# Minibinder substitutions against hydroxysteroid dehydrogenase-like protein 2

Target, hydroxysteroid dehydrogenase-like protein 2: MKNTGKLKGKTLFITGASRGIGKAIALKAARDGANIVIAAKTADPHPKLPGTIYTAAEEIERAGGKALPCIVDVRDERQVQQAVEAAVAKFGGIDIVINNASAISLTPTLETDMKRYDLMQNINTRGTFLVSKTCLPYLLKSDNPHILNLSPPLNMKPHWFANHTAYTIAKYGMSMCVLGMAEEFRSQGVAVNALWPRTTIHTAAIEMLSGSESAKYARKPEIMADAAYAIICRDAREYTGNFFMDDEVLLDVGVRDFSKYACSPENMHNLQLDIFLDDEGPFAKL

Starting 65-residue binder: DHWHAMQLIALVEDAEEFGDKEFTDKAIDLVQEYFKLLRAGDPKADKLHKEIMAYGNEQIKKINN

In silico complex, binder last:
Amino acid sequence: MKNTGKLKGKTLFITGASRGIGKAIALKAARDGANIVIAAKTADPHPKLPGTIYTAAEEIERAGGKALPCIVDVRDERQVQQAVEAAVAKFGGIDIVINNASAISLTPTLETDMKRYDLMQNINTRGTFLVSKTCLPYLLKSDNPHILNLSPPLNMKPHWFANHTAYTIAKYGMSMCVLGMAEEFRSQGVAVNALWPRTTIHTAAIEMLSGSESAKYARKPEIMADAAYAIICRDAREYTGNFFMDDEVLLDVGVRDFSKYACSPENMHNLQLDIFLDDEGPFAKL
Amino acid sequence: DHWHAMQLIALVEDAEEFGDKEFTDKAIDLVQEYFKLLRAGDPKADKLHKEIMAYGNEQIKKINN
């Protein structure tokens, strides 16, 4: 999907944007000349896990955007508020929020450490609520404001809860924010939507830890970046309260060839579905 | 199981985000060894997975205290 310039001068507040999907969204928007607030905790370089808020800022500026790196733990109300204030001071406002920060633990109920439960709940659900709440006063001043949560459709079949109930609750809480906030702010023109990948997404962290073999079953982060871009460029008043899949968003804007998004295009018929999806992967539709 | 394996990658990310350099370095080494065993079809991979999860839970418990 091609950039149209629609995000030029718009300010995006993106959590978890130092690497992975969050950074890919940031880079896509930066190609329009957008302003990017990089809200993440990773400030110090690690020799084995590259990607900090500062290296992401350099990449964003090379792509044509402006960057503001902010050290943010999304659990910390003060850090979120300080980052929002810094963004407003530097860029004059906030137009778009991408809630991408996440924590994952896929353990059965009796094996779930409650500190791990609290971490997931506080980052995924509470963090999404807190970031959205803190940005909303500025979103209400934007001419086309969006909140986009990287969270799943609310598939309520019991088997998507079993053996990872704590994680399911924490991710579904992000999507429940879409249900509530989209309706609450509909008359004021703030769009609130969710976006989820059809397949697993292969990140640099996955490559470094597990090697390239898992890439054969995955798509590139660029599919999520292109889908997010397509959503946030839409008229906020006409495009709210939706639970989007990345491939379906891209179909709606005329993308037909998905082979470029597969890490191994020769294996595009054999991709791993992401969690919470009932066998309706891109093979069934594409 | 793909999700069982992805859980360990998430542990490394948690170590980097909420832990310290020692936790991060050890988590990376353990998880890389896990995937090495998994690719080799070595049944020790299952035992190592349990050990990594236990180590991660102890480290996160210390951070949240």
């Amino acid at each position: 999907m091609k950039n149209t310039g629609k995000l030029k001068g718009k300010t995006l507040f993106i959590t978890g944007a130092s690497r992975g999907i969050g950074k890919a969204i940031a880079l896509k928007a930066a190609r329009d000349g957008a302003n990017i607030v990089i809200a993440a905790k990773t400030a110090d370089p690690h020799p084995k896990l590259p990607g900090t808020i500062y290296t992401a800022a350099e990449e964003i500026e090379r792509a044509g955007g402006k960057a503001l790196p902010c050290i943010v733990d999304v659990r910390d109300e003060r850090q979120v508020q300080q980052a929002v204030e810094a963004a407003v001071a530097k860029f004059g406002g906030i137009d778009i929020v991408i809630n991408n920060a996440s924590a994952i633990s896929l353990t059965p109920t009796l094996e779930t450490d409650m500190k791990r439960y609290d971490l997931m709940q506080n980052i995924n659900t509470r963090g999404t609520f807190l970031v959205s709440k803190t940005c909303l006063p500025y979103l209400l001043k934007s001419d086309n404001p969006h909140i986009l949560n990287l969270s799943p459709p609310l598939n309520m079949k019991p088997h998507w809860f079993a053996n990872h109930t704590a994680y399911t609750i924490a991710k579904y809480g992000m999507s429940m924010c879409v249900l509530g906030m989209a309706e609450e702010f509909r008359s004021q023109g703030v769009a609130v939507n969710a976006l989820w990948p059809r397949t697993t997404i292969h990140t640099a962290a996955i490559e470094m830890l597990s090697g390239s073999e898992s890439a054969k079953y995955a798509r590139k982060p660029e599919i999520m970046a292109d889908a997010a871009y397509a959503i946030i460029c839409r008229d906020a008043r006409e495009y709210t309260g939706n639970f989007f899949m990345d491939d379906e968003v891209l179909l709606d804007v005329g993308v037909r060839d998905f082979s470029k998004y597969a890490c191994s295009p020769e294996n595009m018929h054999n991709l791993q579905l992401d969690i919470f999806l009932d066998d309706e992967g891109p093979f069934a539709k594409l | 199981d793909h999700w069982h394996a992805m859980q360990l990658i998430a542990l490394v990310e948690d170590a980097e985000e909420f832990g310290d350099k020692e936790f991060t370095d050890k988590a990376i080494d353990l998880v890389q060894e896990y995937f090495k065993l998994l690719r080799a079809g070595d049944p020790k991979a299952d035992k190592l997975h349990k050990e990594i999860m236990a180590y991660g839970n102890e480290q996160i418990k210390k951070i949240n205290n």

The site on the target combines nonpolar side chains (Leu49, Ile104, Leu106, Leu119, Ile206, Leu209) with basic ones (Arg19, Lys41, Lys48, Lys115, Arg116), spread over helices and loops. The binder has three helices and makes most of its contacts through the first two. All structures and binding outcomes here are computed predictions, not measurements.

Each mutant is built on the current lead, the best design so far, and compared with it.

## I28Q

Ile28, in the binder's second helix, rests against the target's His46, Lys48, Leu49 and Leu209. Binding with I28Q is predicted to worsen.

Gln28 forms a hydrogen bond to His46 and touches Leu49, Met208 and Leu209, while binder Ile9 loses Leu209. The new bond probably does not repay the cost of placing a polar amide among nonpolar side chains.

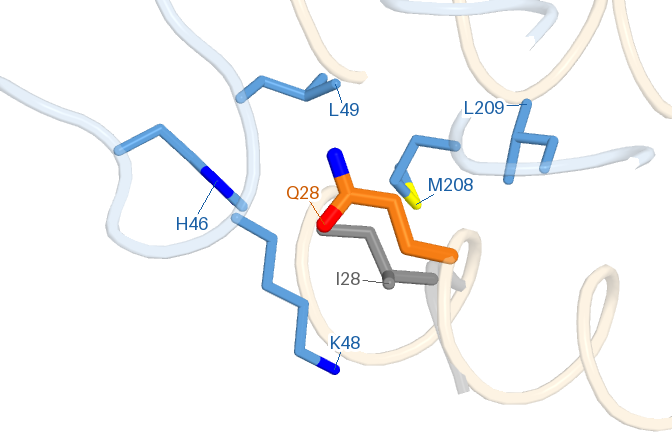
I28Q beside target His46, Lys48, Leu49, Met208 and Leu209, with the old side chain in gray, the new one in orange and target residues in blue. In every panel, a dashed line is a polar contact in that particular model; the description keeps to bonds found in a majority of the models.

## V31F

Val31, a turn further along the second helix, touches target Leu209. If V31F is introduced, binding is expected to weaken sharply.

The mutant cannot be placed reliably on the target, so there are no new contacts to interpret. A phenyl ring may simply be too large for the space that valine fills.

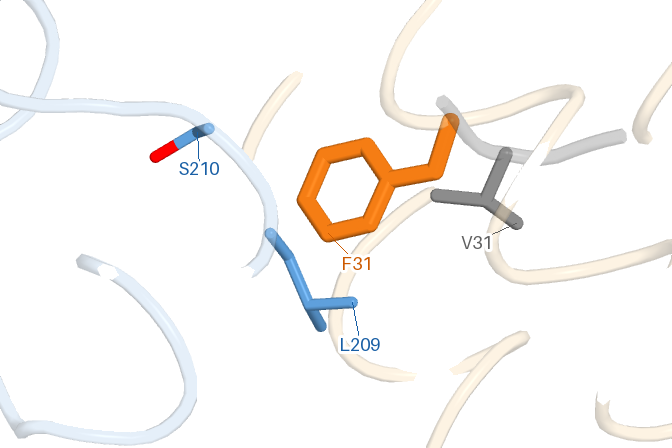
V31F with target Leu209 and Ser210.

## V12L

Val12, in the first helix, contacts target Leu49 and Leu209. In the V12L mutant, the modelled interaction is weakened.

Leu12 retains only Leu209. Binder Gln32 also loses its hydrogen bond to the Met208 backbone, and binder Asn57 parts from target Asp113. Since both side chains are nonpolar, the likely problem is shape, with the longer leucine disturbing the fit nearby.

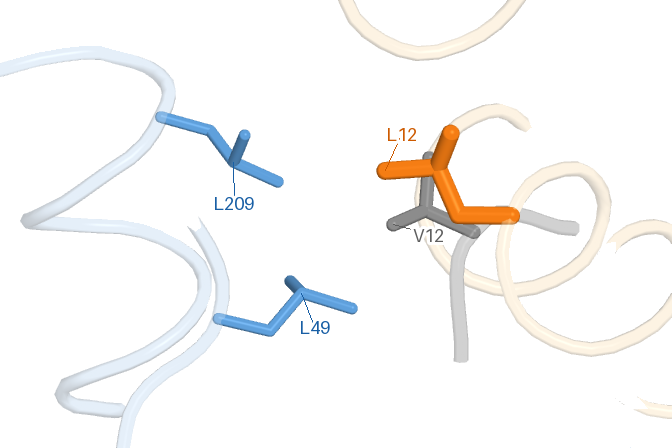
V12L with target Leu49 and Leu209.

## K21N

Lys21, in the second helix, has no consistent contact with the target. If the binder undergoes K21N, the complex is predicted to form much more readily.

Asn21 only grazes target His46, but the whole binder shifts. Its Trp3 gains target His164, its Met6 gains Leu106, and its Glu17 forms a salt bridge with Lys41. The His2–Thr200, Trp3–Asp274 and Phe18–Lys41 contacts (binder residue first in such pairs) disappear.

The benefit seems to come from this new seating. Removing a positive charge near a basic surface may help, though the contacts of residue 21 do not explain the shift. K21N becomes the current lead.

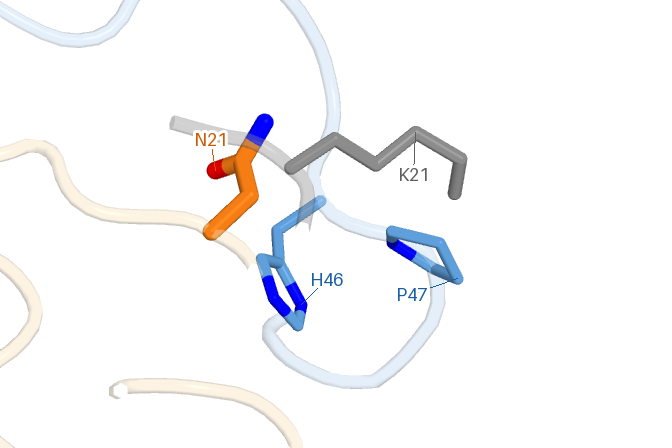
K21N with target His46 and Pro47.

## N21E

The lead's Asn21 lies at the edge of the interface, just brushing target His46. The predicted change in binding for N21E is a large decrease.

Glu21 finds no lasting partner, and the binder moves again. Trp3–His164, Met6–Leu106 and the Glu17–Lys41 salt bridge are lost, while His2–Thr200 and Trp3–Asp274 return, as in the starting design. The loss appears to follow this change of seating, with no local clash to account for it.

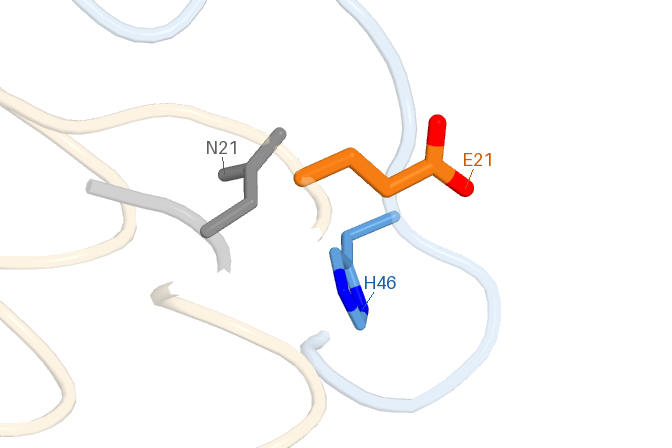
N21E with target His46.

## I9F

Ile9, in the first helix, lies against target Ile206 and Leu209. In silico, the affinity of I9F falls far below that of the current lead.

Phe9 keeps both partners and also reaches Ser210. However, Phe35–Leu209, Phe18–Lys115 and the backbone hydrogen bond between binder Glu17 and target Lys41 are lost. The ring plausibly acts as a wedge, adding contact locally while loosening the fit elsewhere.

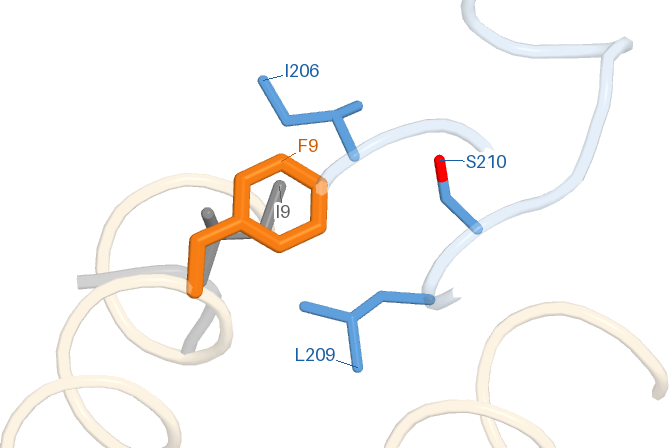
I9F with target Ile206, Leu209 and Ser210.

## D25S

In the current lead, Asp25 of the second helix forms a salt bridge with target Lys48. Binding with D25S is predicted to hold.

Ser25 makes only glancing contact with His46 and Lys48. The salt bridge seems to be worth little, as is common for ion pairs that compete with water. The lead keeps Asp25.

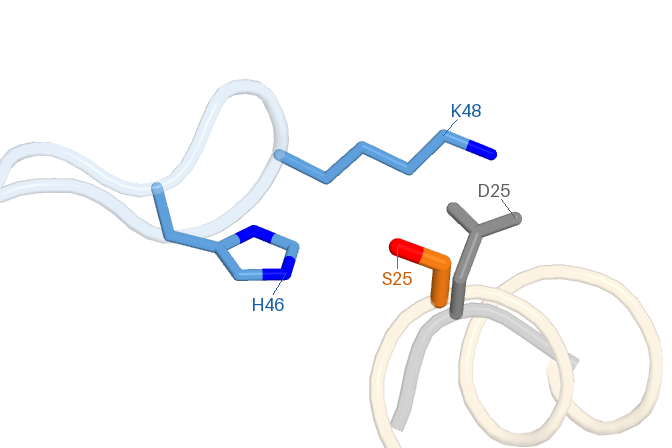
D25S with target His46 and Lys48.

## D14E

Asp14, in the first helix, forms a salt bridge with target Arg116. If D14E is introduced, binding is expected to improve.

Glu14 preserves the salt bridge, lies against the Arg116 side chain and adds a hydrogen bond to target Ser105. The extra methylene likely gives the same charge enough reach to serve both partners. The current lead is now K21N+D14E.

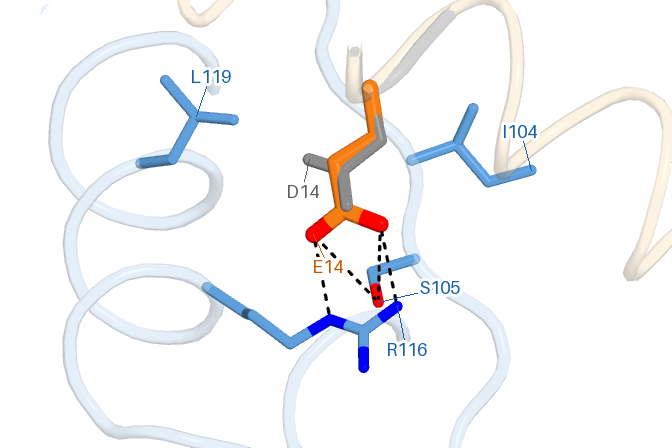
D14E with target Ile104, Ser105, Arg116 and Leu119.

## E16K

Glu16, in the first helix, pairs with target Arg19 and touches Leu49. In the E16K mutant, the modelled interaction is greatly weakened.

Lys16 touches Thr42 and Leu49 and hydrogen-bonds to the backbone of Leu49 and Gly51, but it brings a positive charge close to Arg19. Binder Glu13 takes up a salt bridge with that arginine, yet Trp3–His164, Met6–Leu106 and the Glu17–Lys41 salt bridge are lost. Repulsion probably outweighs the new bonds.

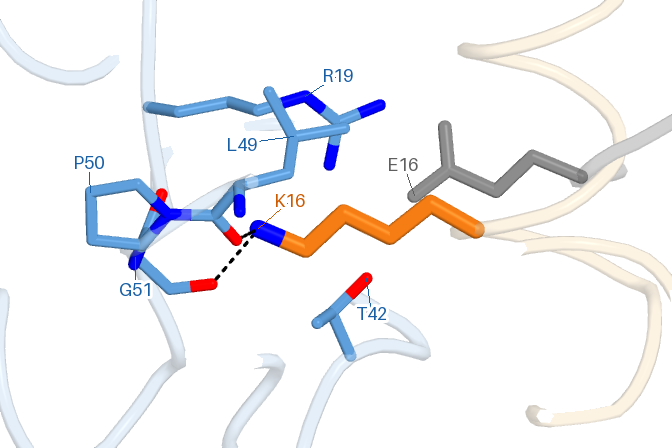
E16K with target Arg19, Thr42, Leu49, Pro50 and Gly51.

## E14R

The lead's Glu14 engages target Ser105 and Arg116. If the binder undergoes E14R, the complex is predicted to form far less readily.

Arg14 abandons both, instead bonding to the Ser102 backbone and touching Ala103 and Leu119. Trp3–His164, Met6–Leu106 and the Glu17–Lys41 salt bridge again disappear. Taken with aspartate and glutamate, this suggests that position 14 needs a negative charge to face Arg116, and that length alone is not enough.

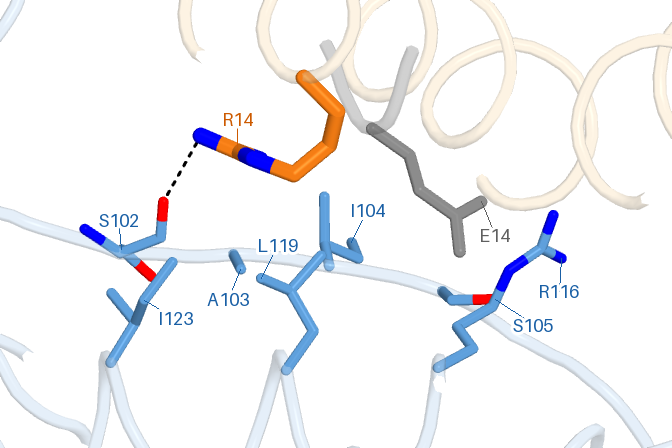
E14R with nearby target residues, including Ser102, Ala103, Ser105, Arg116 and Leu119.

## N21E on the K21N+D14E lead

With Glu14 present, Asn21 has no persistent target contact. The predicted change in binding for N21E on this background is negligible.

Glu21 has no partner either, and the only addition is a distant contact between binder Arg39 and target Glu213. The earlier penalty therefore depends on context. Glu14 may steady the seating enough to tolerate the substitution, although the contacts do not establish this. Asn21 stays.

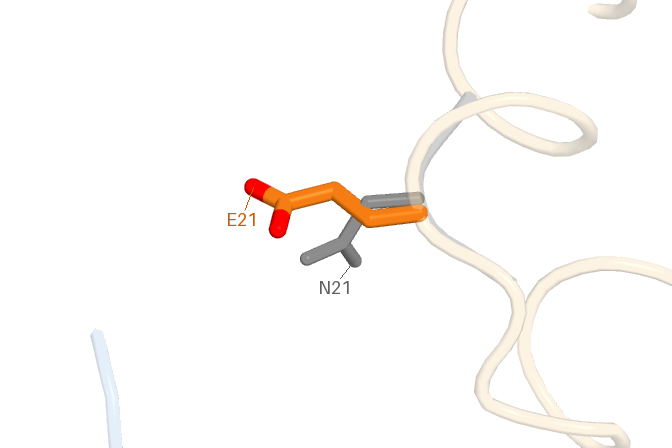
N21E, with no target residue near enough to be drawn.

## F18G

Phe18, in the first helix, leans on target Lys115 and Leu119. In silico, F18G has much lower affinity than the current lead.

Gly18 holds no contact with the target, and Ala10–Ile104, Met6–Leu106 and Trp3–His164 are lost further along the helix. Removing the ring likely takes away a nonpolar anchor. Glycine also tends to destabilize helices, and this mutant cannot separate the two effects.

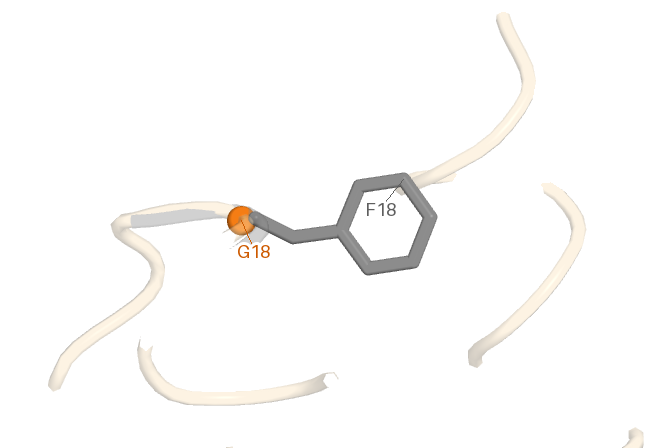
F18G, with the previous binder overlaid on the new pose and no target residue near enough to be drawn.

## D25S on the K21N+D14E lead

In this lead, Asp25 forms a hydrogen bond with target His46. Binding with D25S is predicted to stay about level.

Ser25 again only skims His46 and Lys48. Whichever of them the aspartate engages, it appears to contribute little. The substitution is not carried forward.

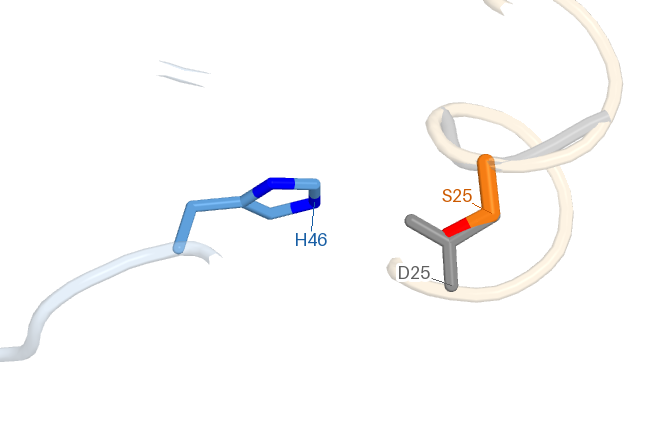
D25S with target His46.

## R39A

Arg39, in the second helix, donates a hydrogen bond to the backbone of target Ser210. If R39A is introduced, binding is expected to remain much the same.

Ala39 no longer reaches the target. The bond may gain about as much as it costs to immobilize a long, flexible side chain. The lead retains Arg39.

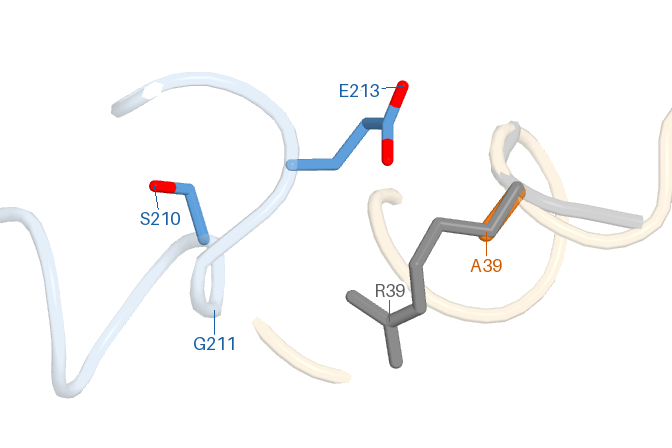
R39A with target Ser210, Gly211 and Glu213.

## N65D

Asn65, the binder's C-terminal residue, lies beyond the third helix and makes faint contact with target Lys115. In the N65D mutant, the modelled interaction is preserved.

Asp65 is just as loosely associated, and no salt bridge forms. A chain end is probably too mobile to profit from the opposite charge nearby. The lead is unchanged.

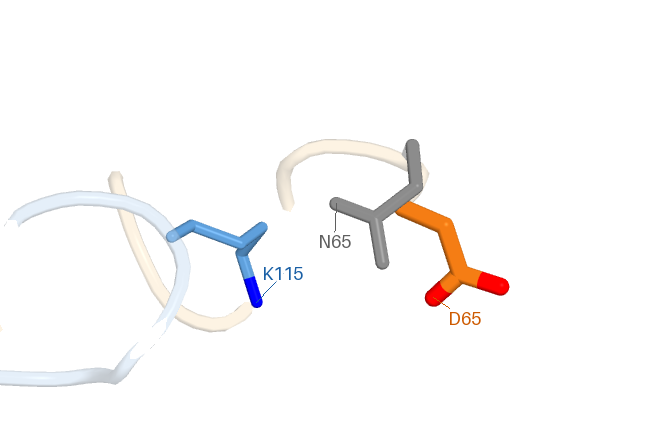
N65D with target Lys115.

## I28D

In the current lead, Ile28 nestles among target Lys48, Leu49, Met208 and Leu209. If the binder undergoes I28D, the complex is predicted to form much less readily.

No dependable bound arrangement emerges. Burying a carboxylate among mostly nonpolar groups is likely to be costly, even with Lys48 nearby. This agrees with the milder loss for neutral, polar glutamine at the same position.

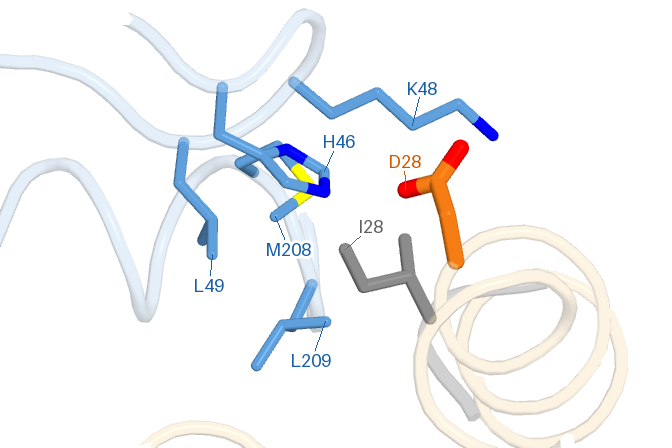
I28D overlaid on the earlier design's pose, with target His46, Lys48, Leu49, Met208 and Leu209.

## Q32W

Gln32, in the second helix, hydrogen-bonds to the backbone of target Met208 and touches Leu209. The predicted change in binding for Q32W is a steep drop.

Trp32 keeps both interactions and adds contact with Lys48. Elsewhere, though, Trp3–His164, Met6–Leu106 and the close fit of Glu14 against Arg116 are lost. The bulky indole may tilt the binder at the expense of its first helix.

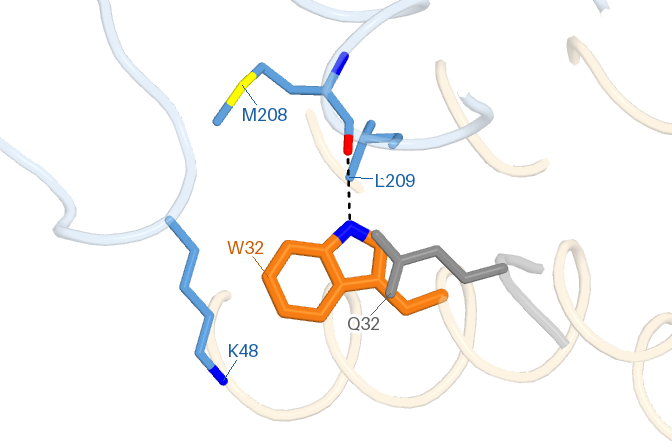
Q32W with target Lys48, Met208 and Leu209.

## K21N+D14E

The best design overall is K21N+D14E. Its predicted binding is far better than that of the starting design, and its interface is modelled with confidence.

Final binder: DHWHAMQLIALVEEAEEFGDNEFTDKAIDLVQEYFKLLRAGDPKADKLHKEIMAYGNEQIKKINN

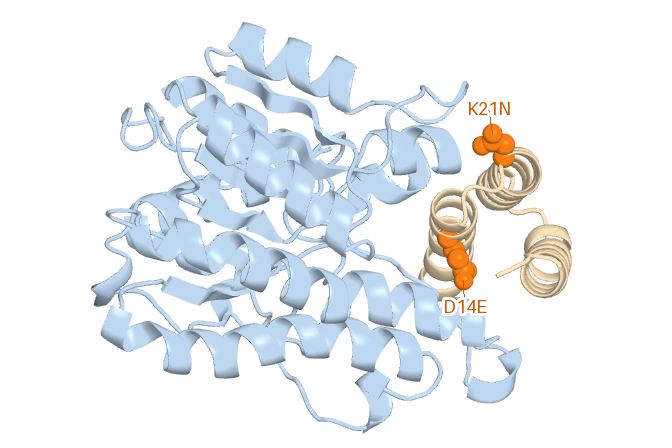
The final complex, with the target in pale blue, the binder in pale orange and the side chains that differ from the start as orange spheres.

## What the target wants from a binder

The predictions favor a close nonpolar fit around target Leu209, supplied by binder Ile9, Val12, Ile28 and Val31, with Gln32 bonding to the neighboring backbone. Larger side chains at 9, 12, 31 and 32 all fare worse, as do polar ones at 28. Phe18 appears to provide another anchor against Lys115 and Leu119.

They also favor acids facing the target's arginines: Glu14 for Arg116, where it also reaches Ser105, and Glu16 for Arg19. Positive charges at either position are best avoided.

Asparagine is the safest residue tried at 21. It accompanies a seating marked by Trp3–His164, Met6–Leu106 and the Glu17–Lys41 salt bridge, although those binder residues are not themselves varied. Positions 25, 39 and 65 tolerate the substitutions tried. Overall, the predictions favor preserving the fit of the whole interface over adding contacts at a single residue.